The site on this bacterial DUF2470 domain-containing protein poses a mixed chemical problem. It combines an N-terminal strand, whose backbone offers hydrogen bonds, with helical and loop surfaces where acidic, basic and nonpolar residues lie close together. A binder has to cover both regions and compensate for the water it strips from their polar groups. The binder here is a nanobody (VHH) of 123 residues. All structures are computed models, so every effect on binding should be read as a prediction and not as a measurement.

Target sequence: MITETLTDLTPERVIEDARQFFTDEGALHSATIVDESETHITLGMFRSRMAISAFPDALEAGRTRVRVSSLRRTDAVGKFLAFIRTGGTEGAGTATE

Starting nanobody sequence: QVQLQESGGGLVQAGGSLRLSCAASGRTFILERMGWFRQAPGKEREFVTAIDSTGYLRNYADSVKGRFTISRDNAKNTAYLQMNSLKPEDTAVYYCAGRERFSFDPTGDYDYWGQGTQVTVSS

Folding the sequences together gives this model.
Amino acid sequence: MITETLTDLTPERVIEDARQFFTDEGALHSATIVDESETHITLGMFRSRMAISAFPDALEAGRTRVRVSSLRRTDAVGKFLAFIRTGGTEGAGTATE
Amino acid sequence: QVQLQESGGGLVQAGGSLRLSCAASGRTFILERMGWFRQAPGKEREFVTAIDSTGYLRNYADSVKGRFTISRDNAKNTAYLQMNSLKPEDTAVYYCAGRERFSFDPTGDYDYWGQGTQVTVSS
């Protein structure tokens, strides 16, 4: 499954928020980091793998395009993308969807 | 009641392009999600793509990534599927689907379905 969206967060903030969302203590989903850069992260989890890339959008200046490739766990992808739409880290511990 | 009507299907040569449309009518509210599914003869119906009410959240099956693009025009309550670089394996009946309520899973629990439009890709 390929999922993409737009956000006002910088590419680097998207990747930082992905690390926090998936790997920090109290994270919604347990994951391990397989590979990471400022604009990409690959995560391993039970019977699943997720790759997240973030880059400036070619059409909407000031917006970041986020592209997620996931083997399974489309619910987890949806929850993460909802989290970054509400301002990322500010909503990390209080998301209610 | 919401009714979905697909259009734009037909016969095309491999490598060609088609654009499908799905117009929603009946109630005039904006569907939270619109999507496309397809079913080839002898196969189960499979998810192709979906788009949320904002138009920014888009999902693609791996088999169509980079070739298919979903969009929507909320003023016309219509979703569009641009299909490029078509292959014979894209041959199927394409169904438009709609969902009223938000869900994190783009592949399930669609409330409304169109009758389908045939897409045939010849080699």

Residues are numbered sequentially along each chain, without an antibody numbering scheme. In the starting model, the nanobody's Arg58 and Tyr60 pair backbone to backbone with target Glu4 and Ile2, while CDR3 meets the helical surface around target Gly78. Each step makes one swap in the nanobody and compares the result with the template, the best design up to that point.

## Step 1: Y56R

Tyr56, in CDR2, rests against target Leu6. When arginine takes its place, computed binding goes down sharply, and the starting design remains the template. The variant cannot be placed reliably on the target, so its contacts are unknown. Repulsion is a plausible cause, since the swap brings a positive charge into the neighborhood of target Arg63.

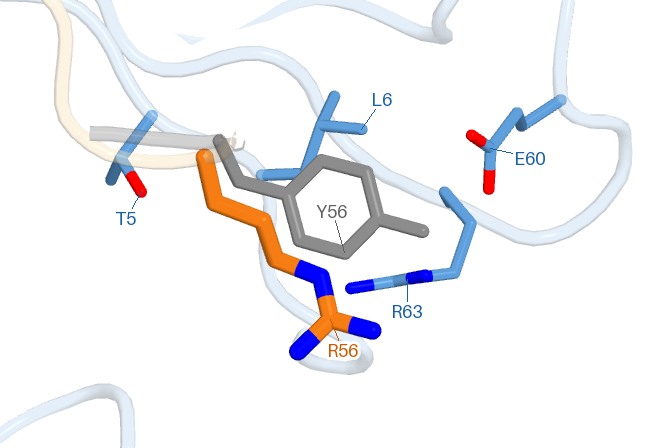
Y56R laid onto the template's pose near target Thr5, Leu6, Glu60 and Arg63, with the old side chain in gray, the new one in orange and target residues in blue. Dashes in these pictures mark polar contacts in a single prediction; the discussion ignores those that don't recur across predictions.

## Step 2: L57T

Leu57, also in CDR2, only grazes target Thr3, Glu4, Thr5 and Leu81. With threonine here, computed binding goes up, and L57T enters the template. Thr57 sits against target Thr5 and forms hydrogen bonds with Thr5 and Arg85, although the nanobody's Asp52 loses its salt bridge to Arg85. A small side chain with a hydroxyl appears to suit this polar spot better than a loosely fitting hydrocarbon.

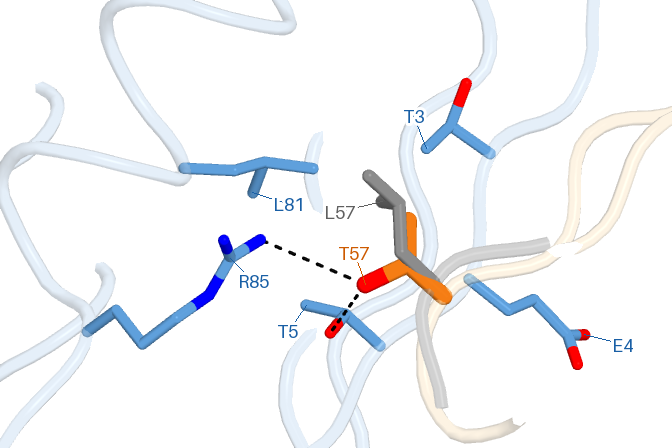
L57T with target Thr3, Glu4, Thr5, Leu81 and Arg85.

## Step 3: Y56H

Histidine replaces Tyr56, the CDR2 ring that lies against target Leu6. The result is a steep fall in computed binding, and the tyrosine stays. No dependable bound arrangement emerges, so contacts cannot explain the loss. The smaller, more polar ring may cover Leu6 poorly while offering little to the nearby target arginines.

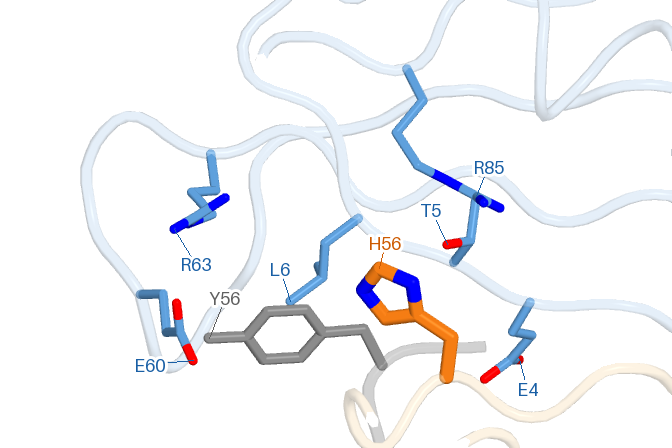
Y56H laid onto the template's pose, with target Glu4, Thr5, Leu6, Glu60, Arg63 and Arg85.

## Step 4: F104Y

Phe104, in CDR3, lies across target Asp75, Gly78 and Lys79, and tyrosine adds a hydroxyl to its ring. Computed binding goes up, so the template now carries L57T and F104Y. Tyr104 touches the same residues, and the contacts therefore do not account for the gain. Glycine leaves room on a helix for a flat ring, and the hydroxyl may make that ring more compatible with the charged surroundings.

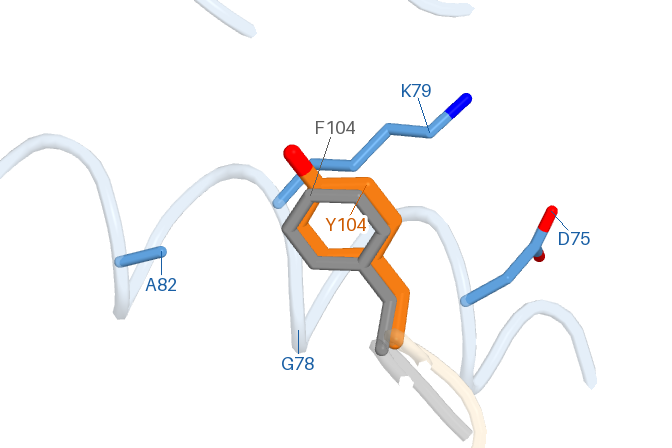
F104Y with target Asp75, Gly78, Lys79 and Ala82.

## Step 5: D105K

This swap reverses the charge of Asp105 in CDR3, which hydrogen bonds to target Thr74 in the starting model but only brushes Thr74 and Asp75 in the current template. Computed binding goes down by a wide margin, and the aspartate is kept. The modeling finds no trustworthy placement for the variant. Such light contact does not explain so large a loss, though the short carboxylate may help shape CDR3 or accept a hydrogen bond in a way that lysine cannot.

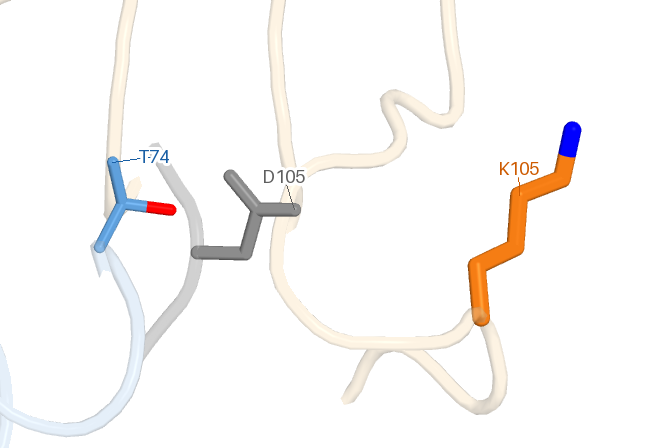
D105K laid onto the template's pose beside target Thr74.

## Step 6: S53A

Ser53, in CDR2, has no persistent contact with the target, and alanine removes its hydroxyl. Computed binding is essentially unchanged, and the template keeps serine. Ala53 also stays clear of the target, which suggests that the hydroxyl contributes little to the interface.

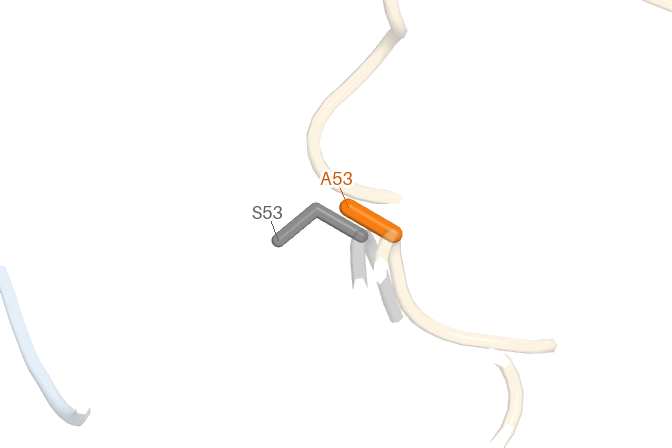
S53A, with no target residue near enough to be drawn.

## Step 7: Y104D

Aspartate replaces the CDR3 ring of Tyr104, which covers target Asp75, Gly78 and Lys79. A large drop in computed binding follows, and Tyr104 is retained. Asp104 touches Asp75 and Lys79 and forms a salt bridge with the lysine, but it leaves Gly78 uncovered and sets its negative charge beside that of Asp75. The ion pair evidently fails to offset the lost ring surface and the probable repulsion.

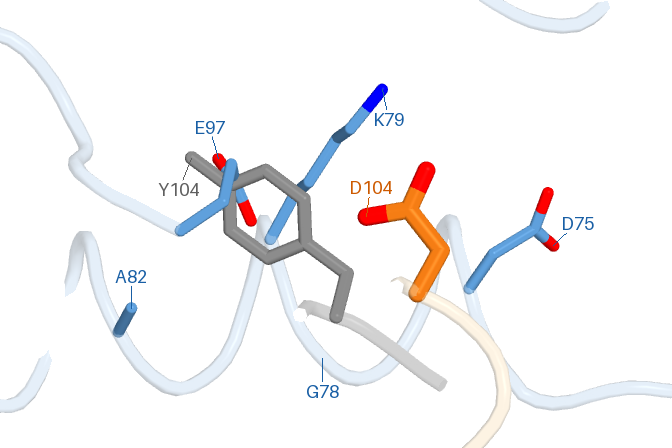
Y104D with target Asp75, Gly78, Lys79, Ala82 and Glu97.

## Step 8: Y56E

Tyr56, whose contact is with target Leu6, becomes glutamate. Computed binding goes up, and Y56E joins L57T and F104Y in the template. Glu56 still lies against Leu6, and its carboxylate forms salt bridges with target Arg63 and Arg85. Target Glu60 is also close, but attraction to the arginines seems to outweigh that repulsion. A preference for negative charge here would also fit the result with arginine in step 1.

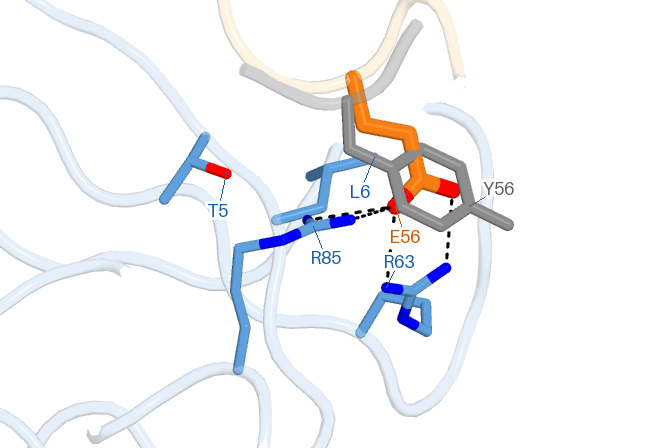
Y56E with target Thr5, Leu6, Arg63 and Arg85.

## Step 9: Y104I

In the current template, Tyr104 lies over target Gly78, Lys79 and Ala82. Exchanging it for isoleucine sends computed binding down, and the swap is not carried forward. Ile104 touches Asp75, Gly78 and Lys79 but misses Ala82, and the nanobody's Asp105 loses the hydrogen bond to target Thr74 that it makes in this template. Hydrophobicity alone seems insufficient, perhaps because a branched chain covers the helix less well than a flat ring.

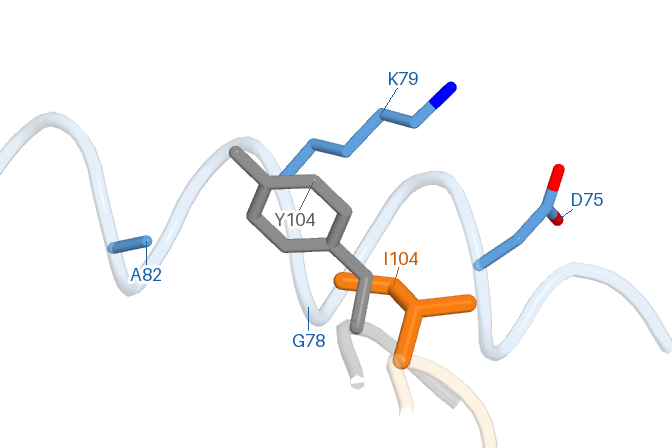
Y104I with target Asp75, Gly78, Lys79 and Ala82.

## Step 10: E56Q

Glu56 touches target Leu6, lies near Glu60 and pairs with Arg63 and Arg85. Glutamine keeps nearly the same shape without the charge. Computed binding goes down steeply, so the template holds on to glutamate. Gln56 is left with a hydrogen bond to Arg63, the nanobody settles differently on the target, and its Tyr104 loses touch with target Ala82. This close comparison suggests that the charge itself matters, and that it may help position the whole binder.

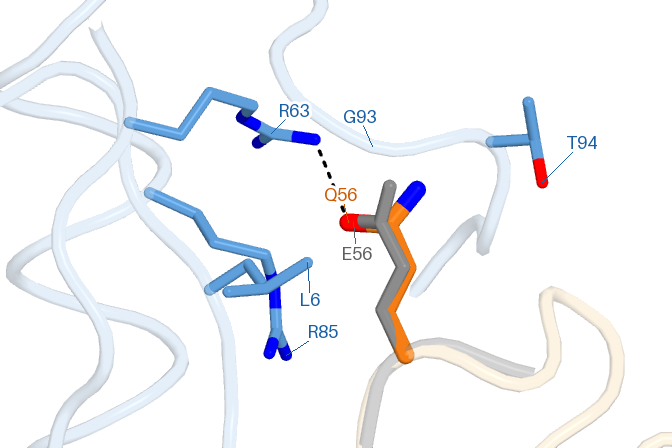
E56Q with target Leu6, Arg63, Arg85, Gly93 and Thr94.

## Step 11: Y104W

Tryptophan offers a larger ring system in place of Tyr104, which covers target Gly78, Lys79 and Ala82. Computed binding holds about level, and tyrosine remains in the template. Trp104 keeps those contacts and extends to Asp75. Elsewhere, the nanobody's Asp105 loses its hydrogen bond to target Thr74, and its Arg58 comes near the similarly charged target Arg65. The helix seems to accept a larger aromatic group, with any benefit possibly canceled by these other changes.

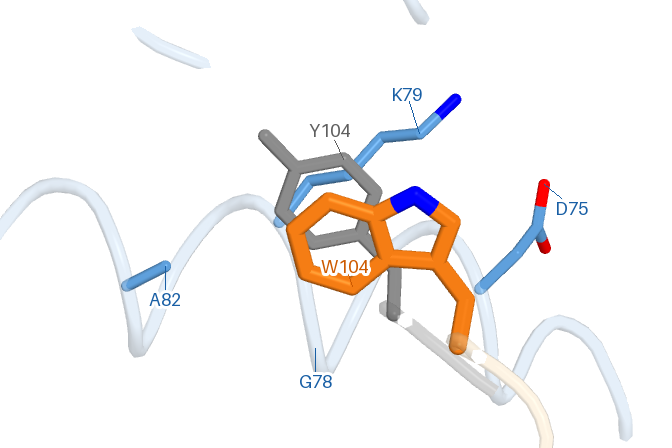
Y104W with target Asp75, Gly78, Lys79 and Ala82.

## Step 12: R58V

Arg58, in CDR2, hydrogen bonds through its backbone to the backbone of target Glu4. Valine at this position makes no appreciable difference to computed binding, and the template is left as it is. Val58 preserves the backbone bond and leans against Glu4, while the nanobody's Lys65 now lies near the positive charge of target Arg67. The position probably contributes mainly through its main chain, which valine, a common strand residue, supplies equally well.

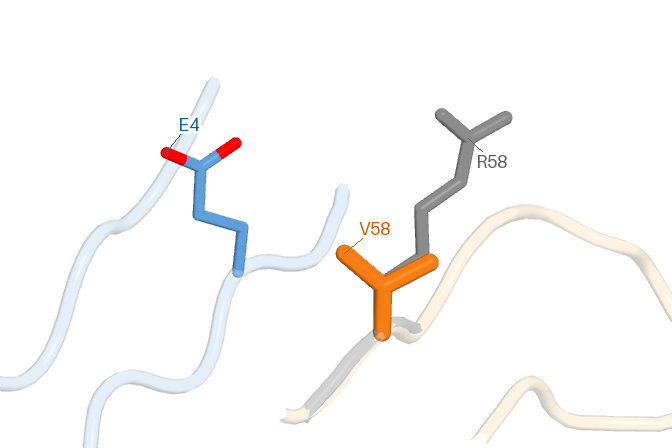
R58V beside target Glu4.

## Step 13: Y104D

Aspartate again replaces Tyr104, this time in the template containing Glu56, where the ring spans target Gly78, Lys79 and Ala82. Computed binding goes down heavily, and the swap is discarded. Asp104 touches only Asp75, without the salt bridge to Lys79 seen in step 7, and the nanobody's Arg58 approaches target Arg65. A large loss both with and without the salt bridge points to poor coverage of the helix as a likely shared cause.

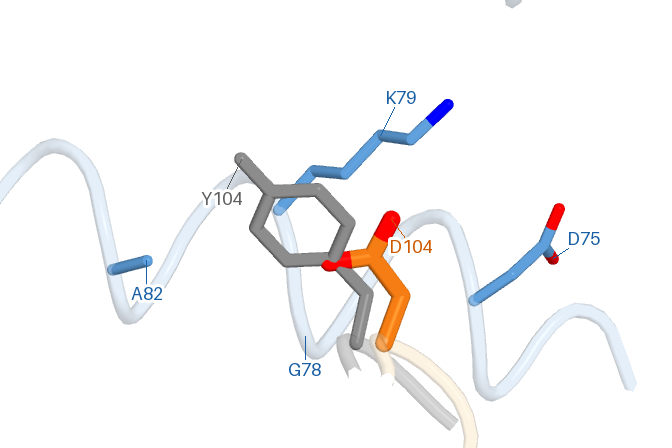
Y104D with target Asp75, Gly78, Lys79 and Ala82.

## Step 14: T57I

Thr57 sits against target Thr5 and hydrogen bonds to it. Isoleucine keeps the branched shape but is larger and has no hydroxyl. The swap brings computed binding far down, and threonine stays. Ile57 contacts target Leu81 instead of Thr5. The nanobody's Glu56 gains a backbone hydrogen bond to Thr5 but moves away from target Leu6 and Glu60. Either the missing hydroxyl or the added bulk could be responsible, since both change together.

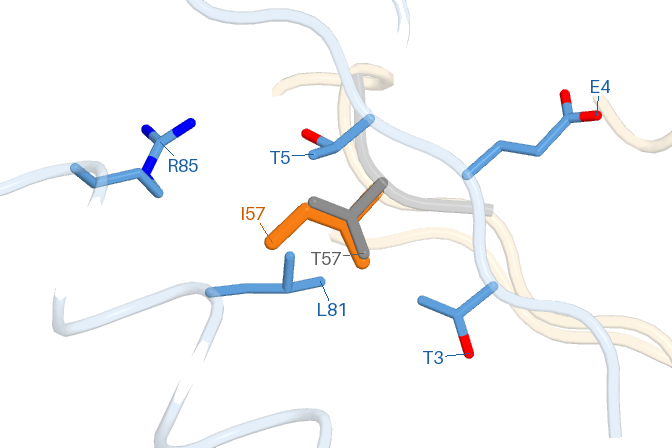
T57I with target Thr3, Glu4, Thr5, Leu81 and Arg85.

## Step 15: T57V

Valine is nearly the same size as Thr57, with a methyl in place of the hydroxyl available for hydrogen bonding to target Thr5. Computed binding goes down markedly, leaving the template unchanged. Val57 rests against target Arg85 and loses the contact with Thr5. Elsewhere in the nanobody, Thr54 gains a hydrogen bond to Arg85, Glu56 gains a backbone hydrogen bond to Thr5, and Arg58 draws near target Arg65. Because size hardly changes, the hydroxyl is the likely reason that threonine is predicted to outperform valine, isoleucine and leucine.

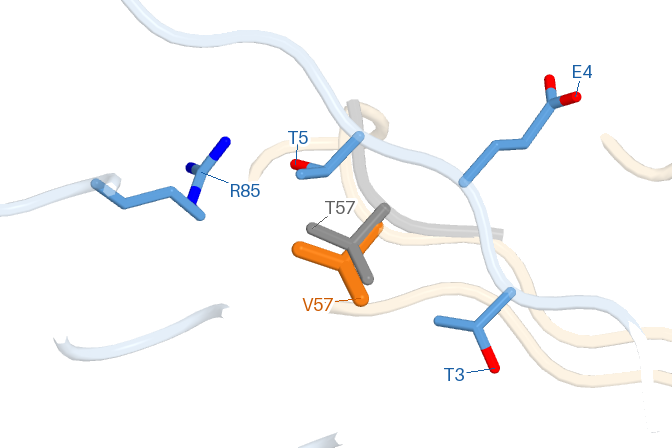
T57V with target Thr3, Glu4, Thr5 and Arg85.

## Step 16: Y104E

Glutamate replaces Tyr104 and its ring contacts with target Gly78, Lys79 and Ala82. Computed binding goes down, and the swap is not adopted. Glu104 touches Asp75 and Lys79, forming a salt bridge with the lysine while facing the negative charge of the aspartate. The nanobody's Thr54 also gains a hydrogen bond to target Arg85, and its Arg58 nears target Arg65. The loss is milder than with aspartate, perhaps because the longer chain offers more surface and more freedom to place its charge, but Gly78 and Ala82 are still left uncovered.

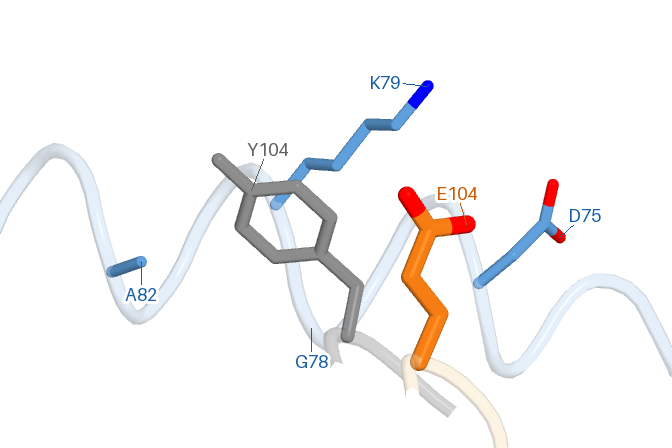
Y104E with target Asp75, Gly78, Lys79 and Ala82.

## What the target asks of a binder

The best design overall is the template established in step 8, which carries Y56E, L57T and F104Y. Its computed binding is far above that of the starting nanobody, and its interface is modeled with confidence.

Final nanobody sequence: QVQLQESGGGLVQAGGSLRLSCAASGRTFILERMGWFRQAPGKEREFVTAIDSTGETRNYADSVKGRFTISRDNAKNTAYLQMNSLKPEDTAVYYCAGRERFSYDPTGDYDYWGQGTQVTVSS

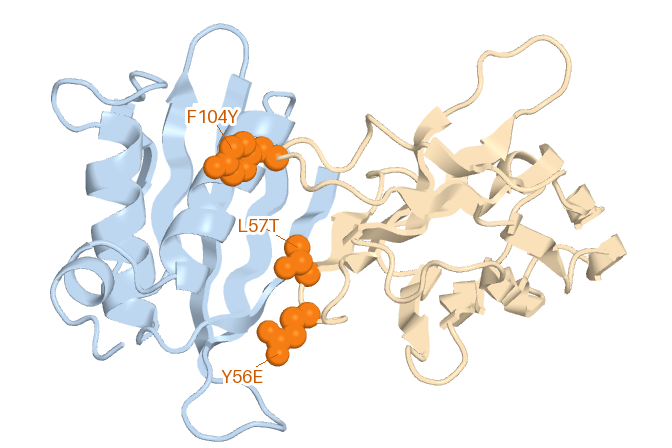
The whole final complex, with the target in pale blue, the nanobody in pale orange and the side chains that differ from the start as orange spheres.

The predictions favor a binder that runs alongside the target's N-terminal strand. Nanobody positions 58 and 60 pair through their backbones with target Glu4 and Ile2, and position 58 accepts valine as readily as arginine. Around them, the nanobody's Asn59 hydrogen bonds to Thr3, Lys65 rests against Ile2, Phe47 and Pro106 touch Met1, and Asp62 hydrogen bonds to the Met1 backbone. These supporting side chains are not varied, so their individual importance is unknown.

The clearest predicted preferences lie at three nanobody positions. Position 56 favors glutamate, which reaches target Arg63 and Arg85 while staying against Leu6. Position 57 favors threonine, with a hydroxyl for target Thr5. Position 104 favors an aromatic ring over target Gly78, Lys79 and Ala82, with tyrosine and tryptophan about equal. Aspartate is also worth keeping at position 105, where it hydrogen bonds to target Thr74.

The predictions argue against arginine, histidine or glutamine at 56, purely aliphatic side chains at 57, and lysine at 105. They also disfavor trading the ring at 104 for isoleucine or an acid, even when that acid can form a salt bridge with target Lys79.